# Side-Chain Changes in a Nanobody Against an Integral Membrane Protein from Gracilibacillus

Target, an integral membrane protein from Gracilibacillus (possibly one domain of it): MQINQFIKQNREDWERLETLITQLQKKKSYAVIEEFQHTYQKVARQLSYSQTYFPNDNVTNYLNEIVAKAHNVLYQSQQSSWKQAYHSFQLNL

Starting binder, a nanobody: DVQLQASGGGSVQAGGSLRLSCVASQNLFNALSTGWYRQVPGSQRERVALILSRVTFYAGSVEGRFTISRDNAKNSIYLQMNNLKPEDSAVYYCRAFSSNIYWGQGTQVTVSS

This is the structural model for those sequences.
């Protein structure tokens, strides 16, 4: 797939992830977390594709950065749960 | 918090040109995406032009006529609009994303036939 096609097909997911990163920093609801995880996994697959076929392109740099920001948001929300994990823990995103 | 201030709108005859400017109150160096959107009363805000890192993207209706650019040294985003048509009349909003989404207040563009 050519890079302009790749961007056109997937850019709505990227904008949606930007929105969800912003929302999750303000308010943590189960609906927002579920949609965030779904969109994050989708964009992470798109990053993997981009790393394979466009490894040195600016789009891959963008995807690396947005996925890293999304990961940091998830990791920070889960850090308090680490200290509760020694009693059997269900990961809740 | 980043504040975006849009300017450069106005009235112009069809076929004319305008250049919109959007100045950030803080450094945009870390912004992952920047763009221009427009809205006609009663409609949803639509994407006009987008910069993802260094890759530009345009709505089909403006491709070839509009050019988005970004000047990090001036903390500014621009939209050069050429060969304007009455259907380009709208309030134009700039947008930036870094840790959060930030919107400008909008600038009115009116194109008369």
């Amino acid at each position: 797939m050519q890079i302009n096609q790749f961007i056109k097909q997937n850019r709505e997911d990227w904008e949606r992830l930007e929105t969800l990163i912003t929302q999750l920093q303000k308010k943590k609801s189960y609906a927002v977390i579920e949609e965030f995880q779904h969109t994050y996994q989708k964009v992470a697959r798109q990053l993997s594709y981009s790393q394979t076929y466009f490894p040195n392109d600016n789009v891959t740099n963008y995807l690396n950065e947005i996925v890293a920001k999304a990961h940091n948001v998830l990791y920070q929300s889960q850090q308090s749960s680490w200290k509760q994990a020694y009693h059997s823990f269900q990961l809740n995103l | 918090d980043v504040q975006l201030q849009a300017s450069g709108g106005g009235s112009v005859q069809a076929g004319g040109s305008l250049r919109l400017s959007c100045v950030a109150s803080q450094n945009l160096f870390n912004a992952l995406s920047t763009g221009w959107y427009r809205q006609v009363p009663g409609s949803q805000r639509e994407r006009v032009a987008l910069i993802l890192s260094r890759v530009t993207f345009y709505a089909g209706s403006v491709e070839g006529r509009f050019t988005i650019s970004r000047d990090n040294a001036k903390n500014s985003i621009y939209l050069q609009m050429n060969n304007l048509k009455p259907e380009d009349s709208a309030v134009y909003y700039c947008r930036a994303f870094s840790s959060n989404i930030y919107w400008g207040q909008g600038t009115q563009v009116t194109v008369s036939s």

Structures and outcomes alike are computed, not measured: each change in binding reflects how a structure prediction model rates that variant's interface. Residues are numbered sequentially along each chain.

1. The first candidate carries p.Leu32Trp, tested on the starting design, which serves as the baseline. Upon p.Leu32Trp, the complex with the target is predicted to form less readily. Leu32 lies in CDR1, where it rests against the target's Tyr62, Glu65, Ile66 and Lys69. With Trp32 the model settles on no reliable placement, so no new contacts can be read. Tryptophan is much larger than leucine, and a plausible inference is that this patch has no room for the extra bulk. The baseline is unchanged.

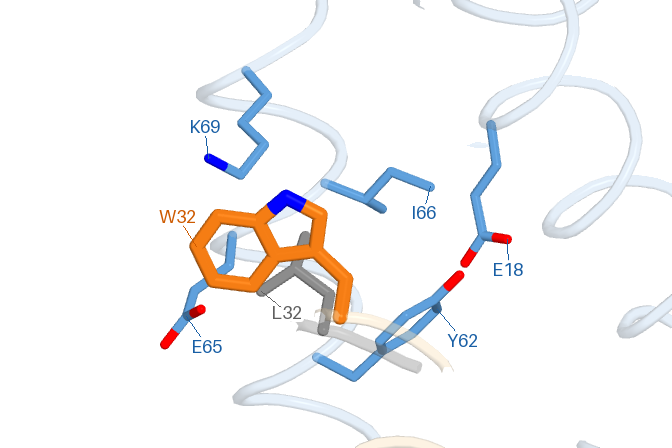
Close-up of p.Leu32Trp laid onto the earlier pose, with the old side chain in gray, the new one in orange and target residues Glu18, Tyr62, Glu65, Ile66 and Lys69 in blue. Dashes in these pictures mark polar contacts in a single prediction; the text counts only contacts that most of the models share.

2. The second candidate pairs p.Val55Tyr in CDR2 with p.Ser99Asn in CDR3. With the starting design as the baseline, p.Val55Tyr + p.Ser99Asn is predicted to raise affinity for the target by a large margin. Val55 touches only the target's Asn58. Tyr55 instead packs against Ile3, Ile7 and Asp57 of the target and hydrogen-bonds to that Asp57. Residue 99 keeps its backbone hydrogen bond to Gln25, while the neighboring Asn100 gains one to the same residue. Tyrosine probably helps by offering both a broad aromatic face and a polar group, though the two mutations are not separated. This double mutant becomes the baseline.

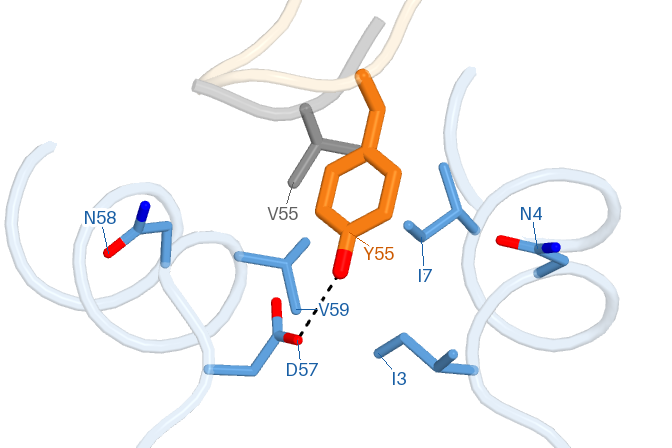
Close-up of p.Val55Tyr with target residues Ile3, Ile7, Asp57 and Asn58.

3. The next candidate is p.Ile101Ala, in CDR3. Applied to the baseline, p.Ile101Ala is predicted to be binding-neutral. Ile101 packs against the target's Thr19 and Thr22, and its backbone hydrogen-bonds to Thr22. Ala101 gives up the contact with Thr19 but keeps both interactions with Thr22. Since the backbone bond does not depend on the side chain, its survival may explain why trimming the residue costs so little. The baseline stays as it was.

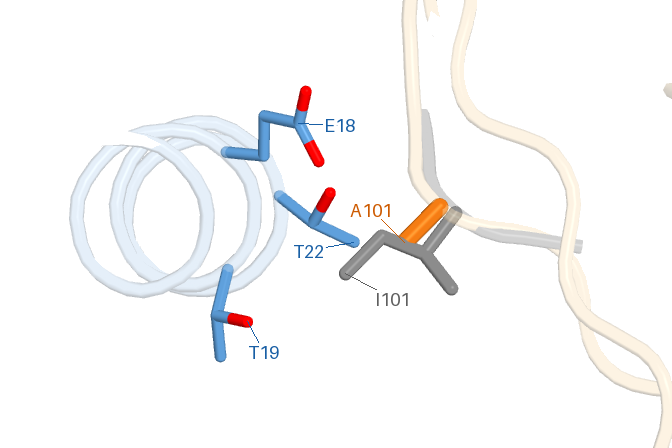
Close-up of p.Ile101Ala with target residues Glu18, Thr19 and Thr22.

4. Two CDR2 mutations come together here, p.Leu50His + p.Phe57Asp. If they go ahead, the baseline is predicted to be outperformed as a binder of the target, by a clear margin. Leu50 makes only marginal contact with the target's Arg11, and His50 shows no lasting contact at this stage. Phe57 packs against Ile7 and Arg11 of the target; Asp57 leaves Ile7 but forms a salt bridge with Arg11. Matching a negative charge to a positive one is the likelier source of the gain, although the pair was never split. The double mutant is carried forward, so the binder now has its own Asp57, distinct from the target's Asp57.

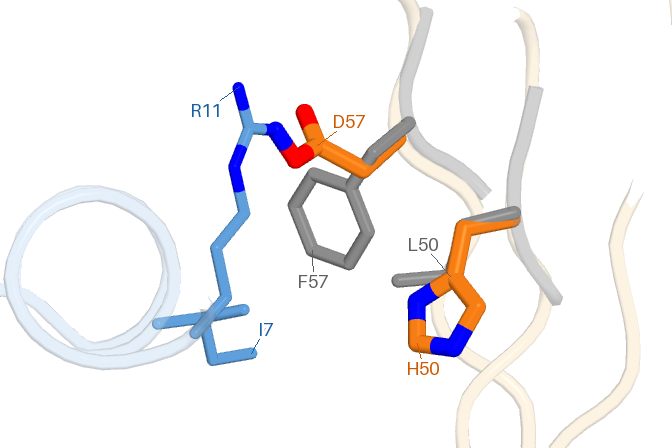
Close-up of p.Leu50His + p.Phe57Asp with target residues Ile7 and Arg11.

5. Candidate five is p.Asp57Leu + p.Phe97Tyr, one change in CDR2 and one in CDR3. In this double mutant, target binding is predicted to be diminished. The binder's Leu57 packs against the target's Ile7 and Arg11 but cannot keep the salt bridge to Arg11. Tyr97 still touches Glu18, yet loses the contact that Phe97 makes with Ile21. Elsewhere in CDR3, Asn99 and Asn100 lose their bonds to Gln25, outweighing a new salt bridge from the binder's Arg54 to the target's Asp57. The lost charge pairing is a reasonable suspect, but the blame cannot be divided between the two mutations. The baseline stands.

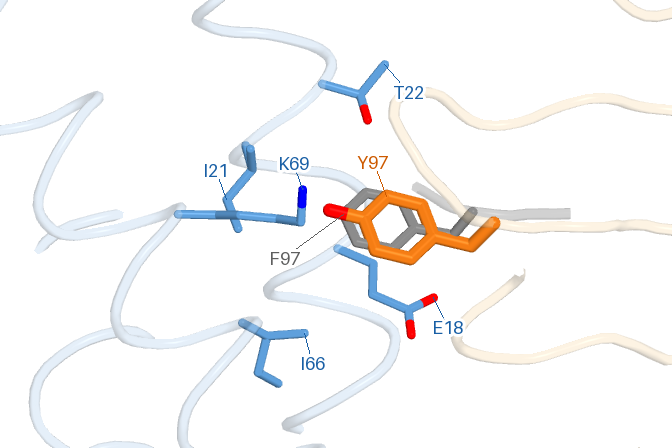
Close-up of p.Phe97Tyr with target residues Glu18, Ile21, Thr22, Ile66 and Lys69.

6. Next comes p.Asn100Asp in CDR3. According to the prediction, p.Asn100Asp makes the binder worse at holding the target. Asn100 packs against Thr22 and hydrogen-bonds to Gln25 of the target. Asp100 merely grazes Thr22 and Lys26, without forming a salt bridge to that lysine. Nearby, Phe97 loses Ile21, and the backbone bonds from Asn99 to Gln25 and from Ile101 to Thr22 disappear. The new negative charge seems to find no partner that repays these losses. The baseline is retained.

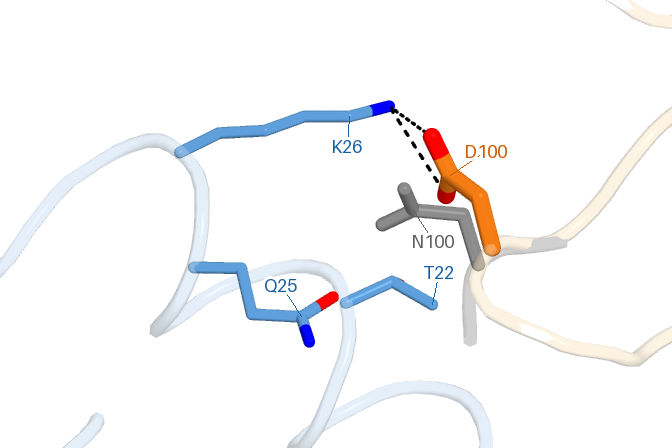
Close-up of p.Asn100Asp with target residues Thr22, Gln25 and Lys26.

7. This candidate changes the CDR3 aromatic residue alone: p.Phe97Ile. Upon p.Phe97Ile, the complex with the target is predicted to form far less readily. Phe97 packs against Glu18 and Ile21 on a target helix. With Ile97, the model no longer commits to any one arrangement of the two proteins. Isoleucine is also nonpolar, so greasiness alone is evidently not enough; the inference is that the larger, aromatic ring matters. The baseline does not change.

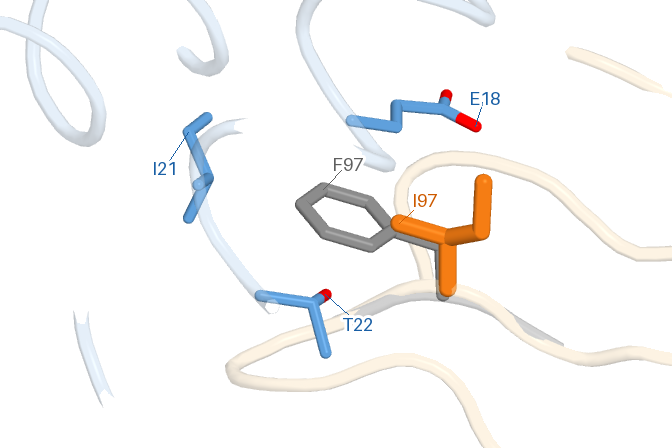
Close-up of p.Phe97Ile laid onto the earlier pose, with target residues Glu18, Ile21 and Thr22.

8. The same position is tested with a charged side chain, p.Phe97Lys. Against the baseline, p.Phe97Lys is predicted to lower affinity for the target severely. The packing of Phe97 on Glu18 and Ile21 is again the interaction at stake, and again no dependable placement emerges. Lysine could in principle pair with the negative Glu18, but any such attraction does not rescue the complex. A flexible, charged chain is presumably a poor substitute for an aromatic ring beside Ile21. The baseline remains in place.

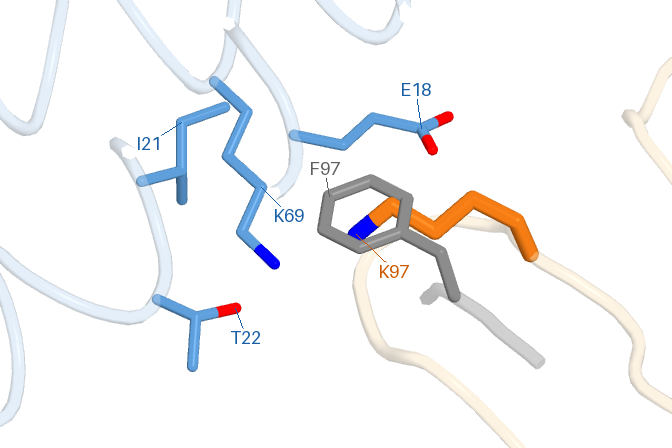
Close-up of p.Phe97Lys with target residues Glu18, Ile21, Thr22 and Lys69.

9. Attention moves to CDR1 with p.Ser33Thr. Applied to the baseline, p.Ser33Thr is predicted to favor binding, by a clear margin. Ser33 hydrogen-bonds to the target's Glu18. Thr33 keeps that bond and also packs against Tyr62. In CDR2, Leu52 and Tyr55 both gain contact with Val59, and Ser53 exchanges packing on Asn58 for a hydrogen bond to it. Threonine retains serine's hydroxyl and adds a methyl group, which probably accounts for the added contact with Tyr62. This mutant becomes the baseline.

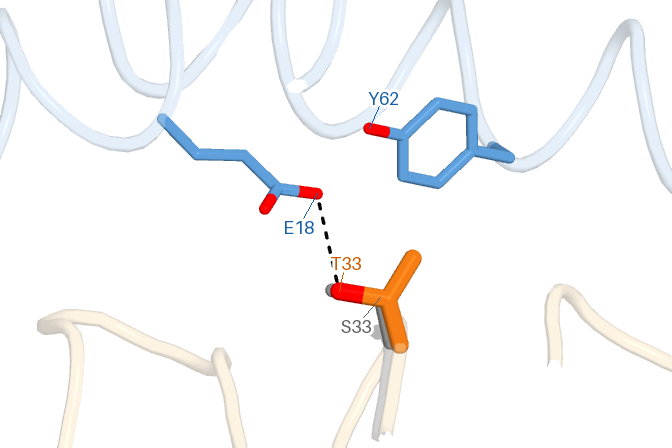
Close-up of p.Ser33Thr with target residues Glu18 and Tyr62.

10. The tenth candidate joins p.Leu32Ile in CDR1 to p.Ser98Val in CDR3. If p.Leu32Ile + p.Ser98Val goes ahead, the baseline is predicted to be much the better binder of the target. Leu32 packs against Tyr62, Glu65 and Lys69, whereas Ile32 reaches only Tyr62. Residue 98 does little in either form, making slight contact with Lys69. Tyr55 also loses Val59. Isoleucine is as greasy as leucine but differently branched, so shape may be what counts at position 32, though Val98 cannot be cleared of a part. The baseline is kept.

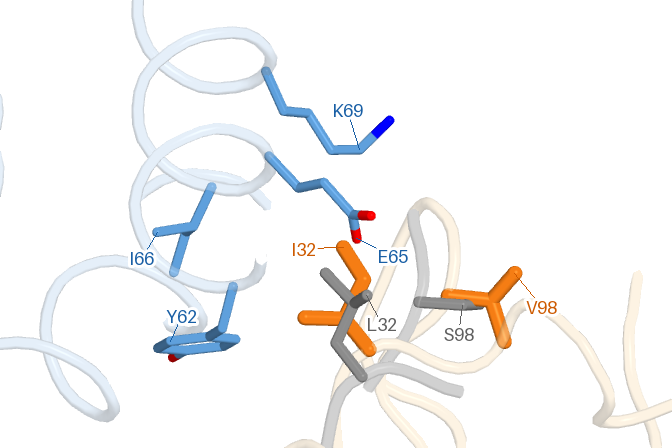
Close-up of p.Leu32Ile + p.Ser98Val with target residues Tyr62, Glu65, Ile66 and Lys69.

11. Here p.Thr33Lys in CDR1 is combined with p.Arg95Tyr in CDR3. In this double mutant, target binding is predicted to be diminished. Both residues address the target's Glu18: Thr33 by a hydrogen bond, Arg95 by a salt bridge. The mutations swap these roles, with Lys33 forming the salt bridge and Tyr95 the hydrogen bond. The binder also shifts on the target, and Tyr37 in the framework loses its hydrogen bond to Glu15. The charge pairing survives in a new place, so it seems that where the positive charge sits matters as well as its presence. The baseline holds.

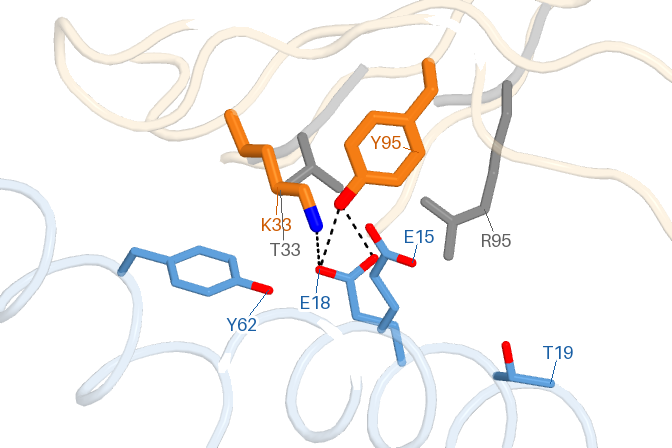
Close-up of p.Thr33Lys + p.Arg95Tyr with target residues Glu15, Glu18, Thr19 and Tyr62.

12. The next pair is p.Leu52Phe in CDR2 and p.Phe97Tyr in CDR3. According to the prediction, p.Leu52Phe + p.Phe97Tyr makes the binder far worse at holding the target. Phe52 touches the same target residues as Leu52, namely Trp14, Val59 and Tyr62. Tyr97, however, keeps Glu18 and loses Ile21, as it did in its earlier pairing. Asn99 loses its backbone bond to Gln25, Asn100 its packing on Thr22, and Tyr55 its contact with Val59. A new salt bridge between the binder's Glu63 and the target's Lys8 does not compensate. Tyrosine's added polar group may suit the spot near Ile21 poorly, but Phe52 could also contribute. The baseline is unaltered.

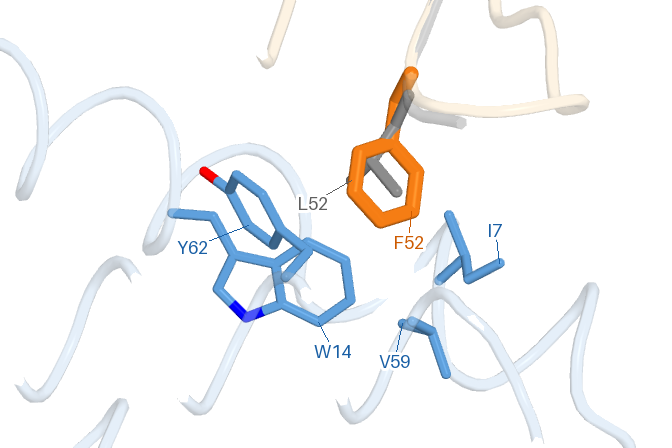
Close-up of p.Leu52Phe with target residues Ile7, Trp14, Val59 and Tyr62.

13. Candidate thirteen is p.Thr33His + p.Asp57Trp, in CDR1 and CDR2. Upon this double mutation, the complex with the target is predicted to form less readily. His33 keeps the hydrogen bond to Glu18 and the packing on Tyr62, so its local contacts look sound. The binder's Trp57 packs against Ile7 and Arg11 but gives up the salt bridge to Arg11. Leu32 also loses Glu65 and Lys69, and Ser53 its bond to Asn58. The missing negative charge opposite Arg11 is a likely factor, although His33 may share the cost. The baseline continues.

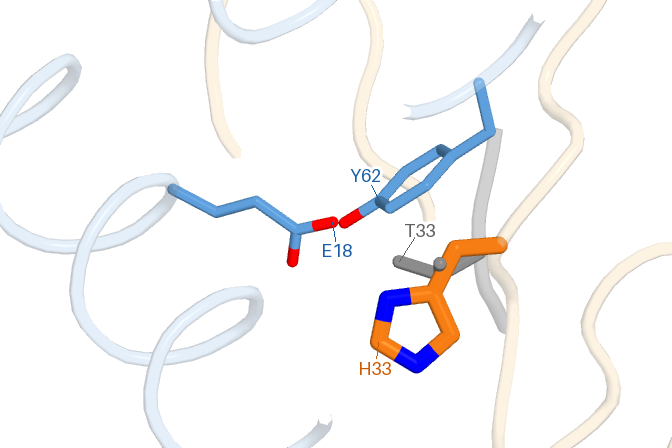
Close-up of p.Thr33His with target residues Glu18 and Tyr62.

14. Position 100 in CDR3 is revisited with p.Asn100Arg. With the baseline for comparison, p.Asn100Arg is predicted to raise affinity for the target clearly. Asn100 packs against Thr22 and hydrogen-bonds to Gln25. Arg100 keeps Thr22 but drops the bond to Gln25, and its positive charge lies near that of the target's Lys26. Tyr55 also loses Ile3. On paper this is a poor exchange, and the listed contacts do not explain the gain. The mutant nonetheless becomes the baseline.

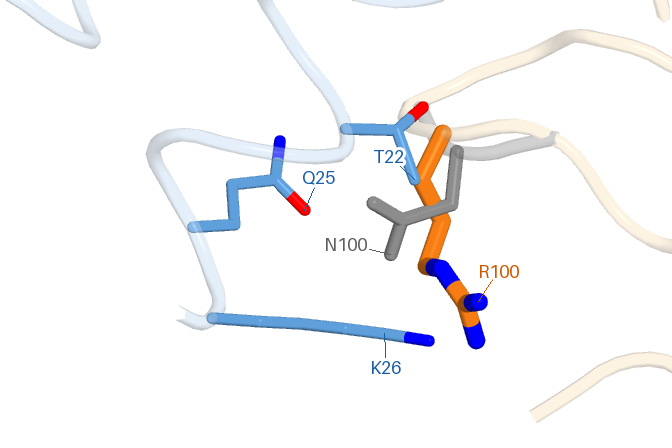
Close-up of p.Asn100Arg with target residues Thr22, Gln25 and Lys26.

15. Position 97 now receives a negative charge, p.Phe97Glu. Applied to the baseline, p.Phe97Glu is predicted to disfavor binding strongly. Phe97 now packs against Lys69 as well as Glu18 and Ile21. With Glu97, the predicted complex loses its definition, leaving no trustworthy contacts to describe. Placing a negative side chain next to Glu18 invites repulsion, and the nonpolar ring is gone too; either could plausibly contribute. The baseline stays put.

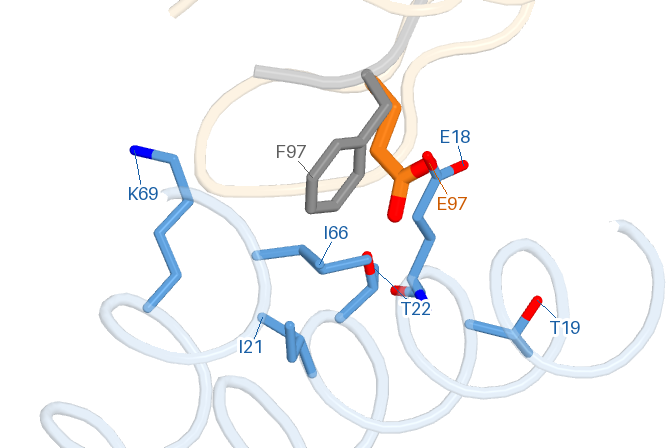
Close-up of p.Phe97Glu laid onto the earlier pose, with target residues Glu18, Ile21 and Lys69.

16. This candidate combines p.Leu32Asp in CDR1 with p.Arg95Phe in CDR3. If p.Leu32Asp + p.Arg95Phe goes ahead, the baseline is predicted to be by far the better binder of the target. Leu32 packs against Tyr62, Glu65 and Lys69, and Arg95 forms a salt bridge with Glu18. Neither new residue can be placed with any assurance. Asp32 would bring a negative charge toward Glu65, while Phe95 cannot pair with Glu18, so both changes look unfavorable, but their shares are unknown. The baseline persists.

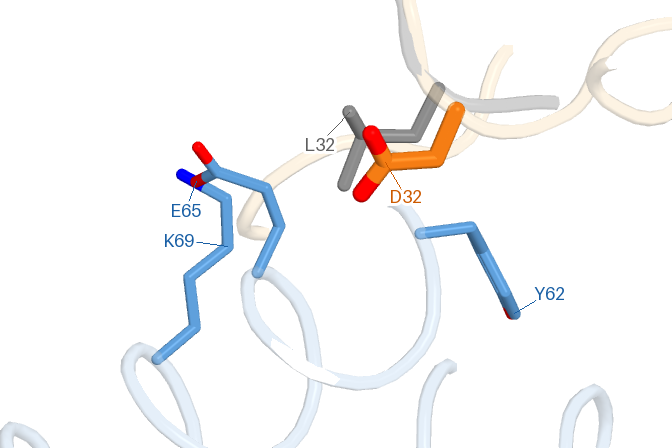
Close-up of p.Leu32Asp laid onto the earlier pose, with target residues Tyr62, Glu65 and Lys69.

17. Two neighbors in CDR2 change together, p.Ser53Asn + p.Tyr55Gly. In this double mutant, target binding is predicted to be greatly diminished. Tyr55 packs against the target's Ile7, Asp57 and Val59 and hydrogen-bonds to Asp57; Gly55 has no side chain and makes no lasting contact. Asn53 packs on Asn58 but loses the hydrogen bond that Ser53 makes there. His50 also loses a hydrogen bond to Arg11, and Leu52 its contact with Val59. Removing the aromatic side chain is probably the heavier loss, though the pair is not separated. The baseline is preserved.

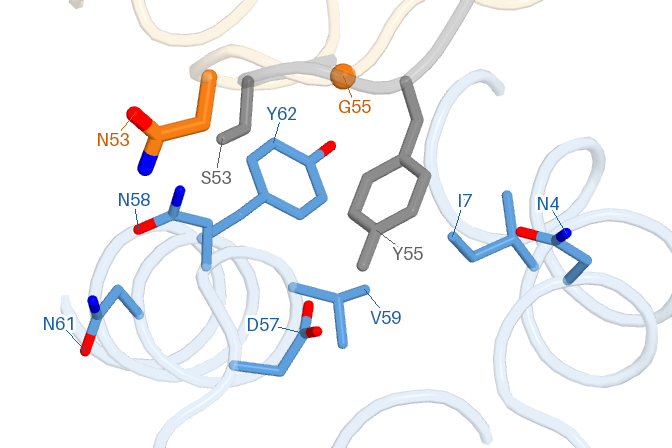
Close-up of p.Ser53Asn + p.Tyr55Gly with target residues Ile7, Asp57, Asn58 and Val59.

18. The final candidate is p.Thr33Asn + p.Arg54Lys, in CDR1 and CDR2. According to the prediction, p.Thr33Asn + p.Arg54Lys makes the binder worse at holding the target. Asn33 reproduces the contacts of Thr33 with Glu18 and Tyr62. Arg54 forms a salt bridge with the target's Asp57, whereas Lys54 finds no stable partner, even though it carries the same charge. Leu32 loses Glu65 and Lys69, and Tyr37 its bond to Glu15. The lost salt bridge is a sensible suspect, but Asn33 was not tested alone. The baseline therefore stands as the overall best.

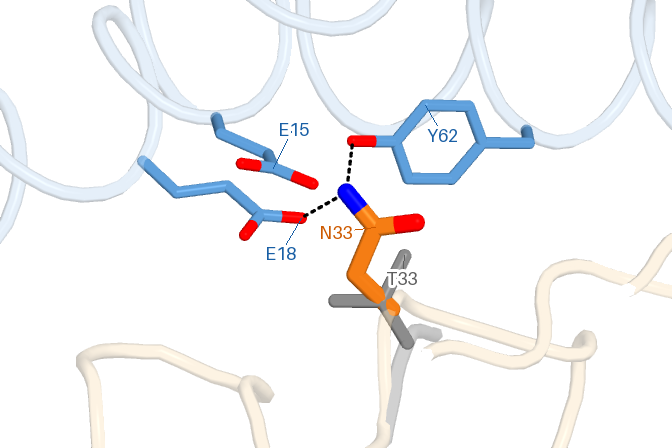
Close-up of p.Thr33Asn with target residues Glu15, Glu18 and Tyr62.

That design carries p.Ser33Thr, p.Leu50His, p.Val55Tyr, p.Phe57Asp, p.Ser99Asn and p.Asn100Arg, and is predicted to bind far better than the starting nanobody.

Final binder: DVQLQASGGGSVQAGGSLRLSCVASQNLFNALTTGWYRQVPGSQRERVAHILSRYTDYAGSVEGRFTISRDNAKNSIYLQMNNLKPEDSAVYYCRAFSNRIYWGQGTQVTVSS

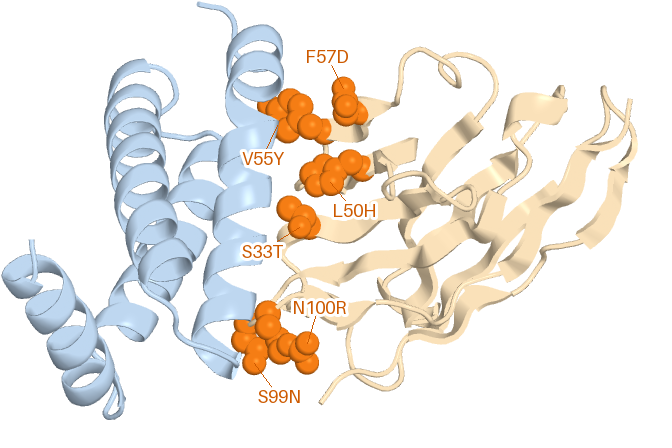
The whole final complex, with the target in pale blue, the binder in pale orange and the side chains that differ from the start as orange spheres.

**What this target wants from a binder**

The predictions favor a nanobody that matches the target's charges around a nonpolar core. The clearest requirement is at position 97, where phenylalanine lies against Glu18, Ile21 and Lys69: isoleucine, lysine and glutamate each fail badly alone, and tyrosine appears only in losing pairs. Position 32 favors leucine. Tryptophan loses on its own, while isoleucine and aspartate lose in company, so their individual costs are less certain.

Around this core, charge and polarity need to match. Arginine at position 95 pairs with Glu18, and both replacements lose, though always alongside another mutation. A small hydroxyl-bearing residue suits position 33, with threonine preferred to serine; lysine, histidine and asparagine were tried only in losing pairs. Aspartate at position 57 answers Arg11, and nonpolar replacements there belong to weaker pairs. Tyrosine at position 55 appears valuable for its contacts with Ile7, Val59 and the target's Asp57, which also pairs with the binder's Arg54.

Position 100 favors arginine over asparagine and disfavors aspartate, for reasons the contacts leave open. Position 101 is tolerant, since alanine serves about as well as isoleucine. The main things to avoid are replacing Phe97, altering the shape or polarity of residue 32, and giving up the charge partners of Glu18 and Arg11.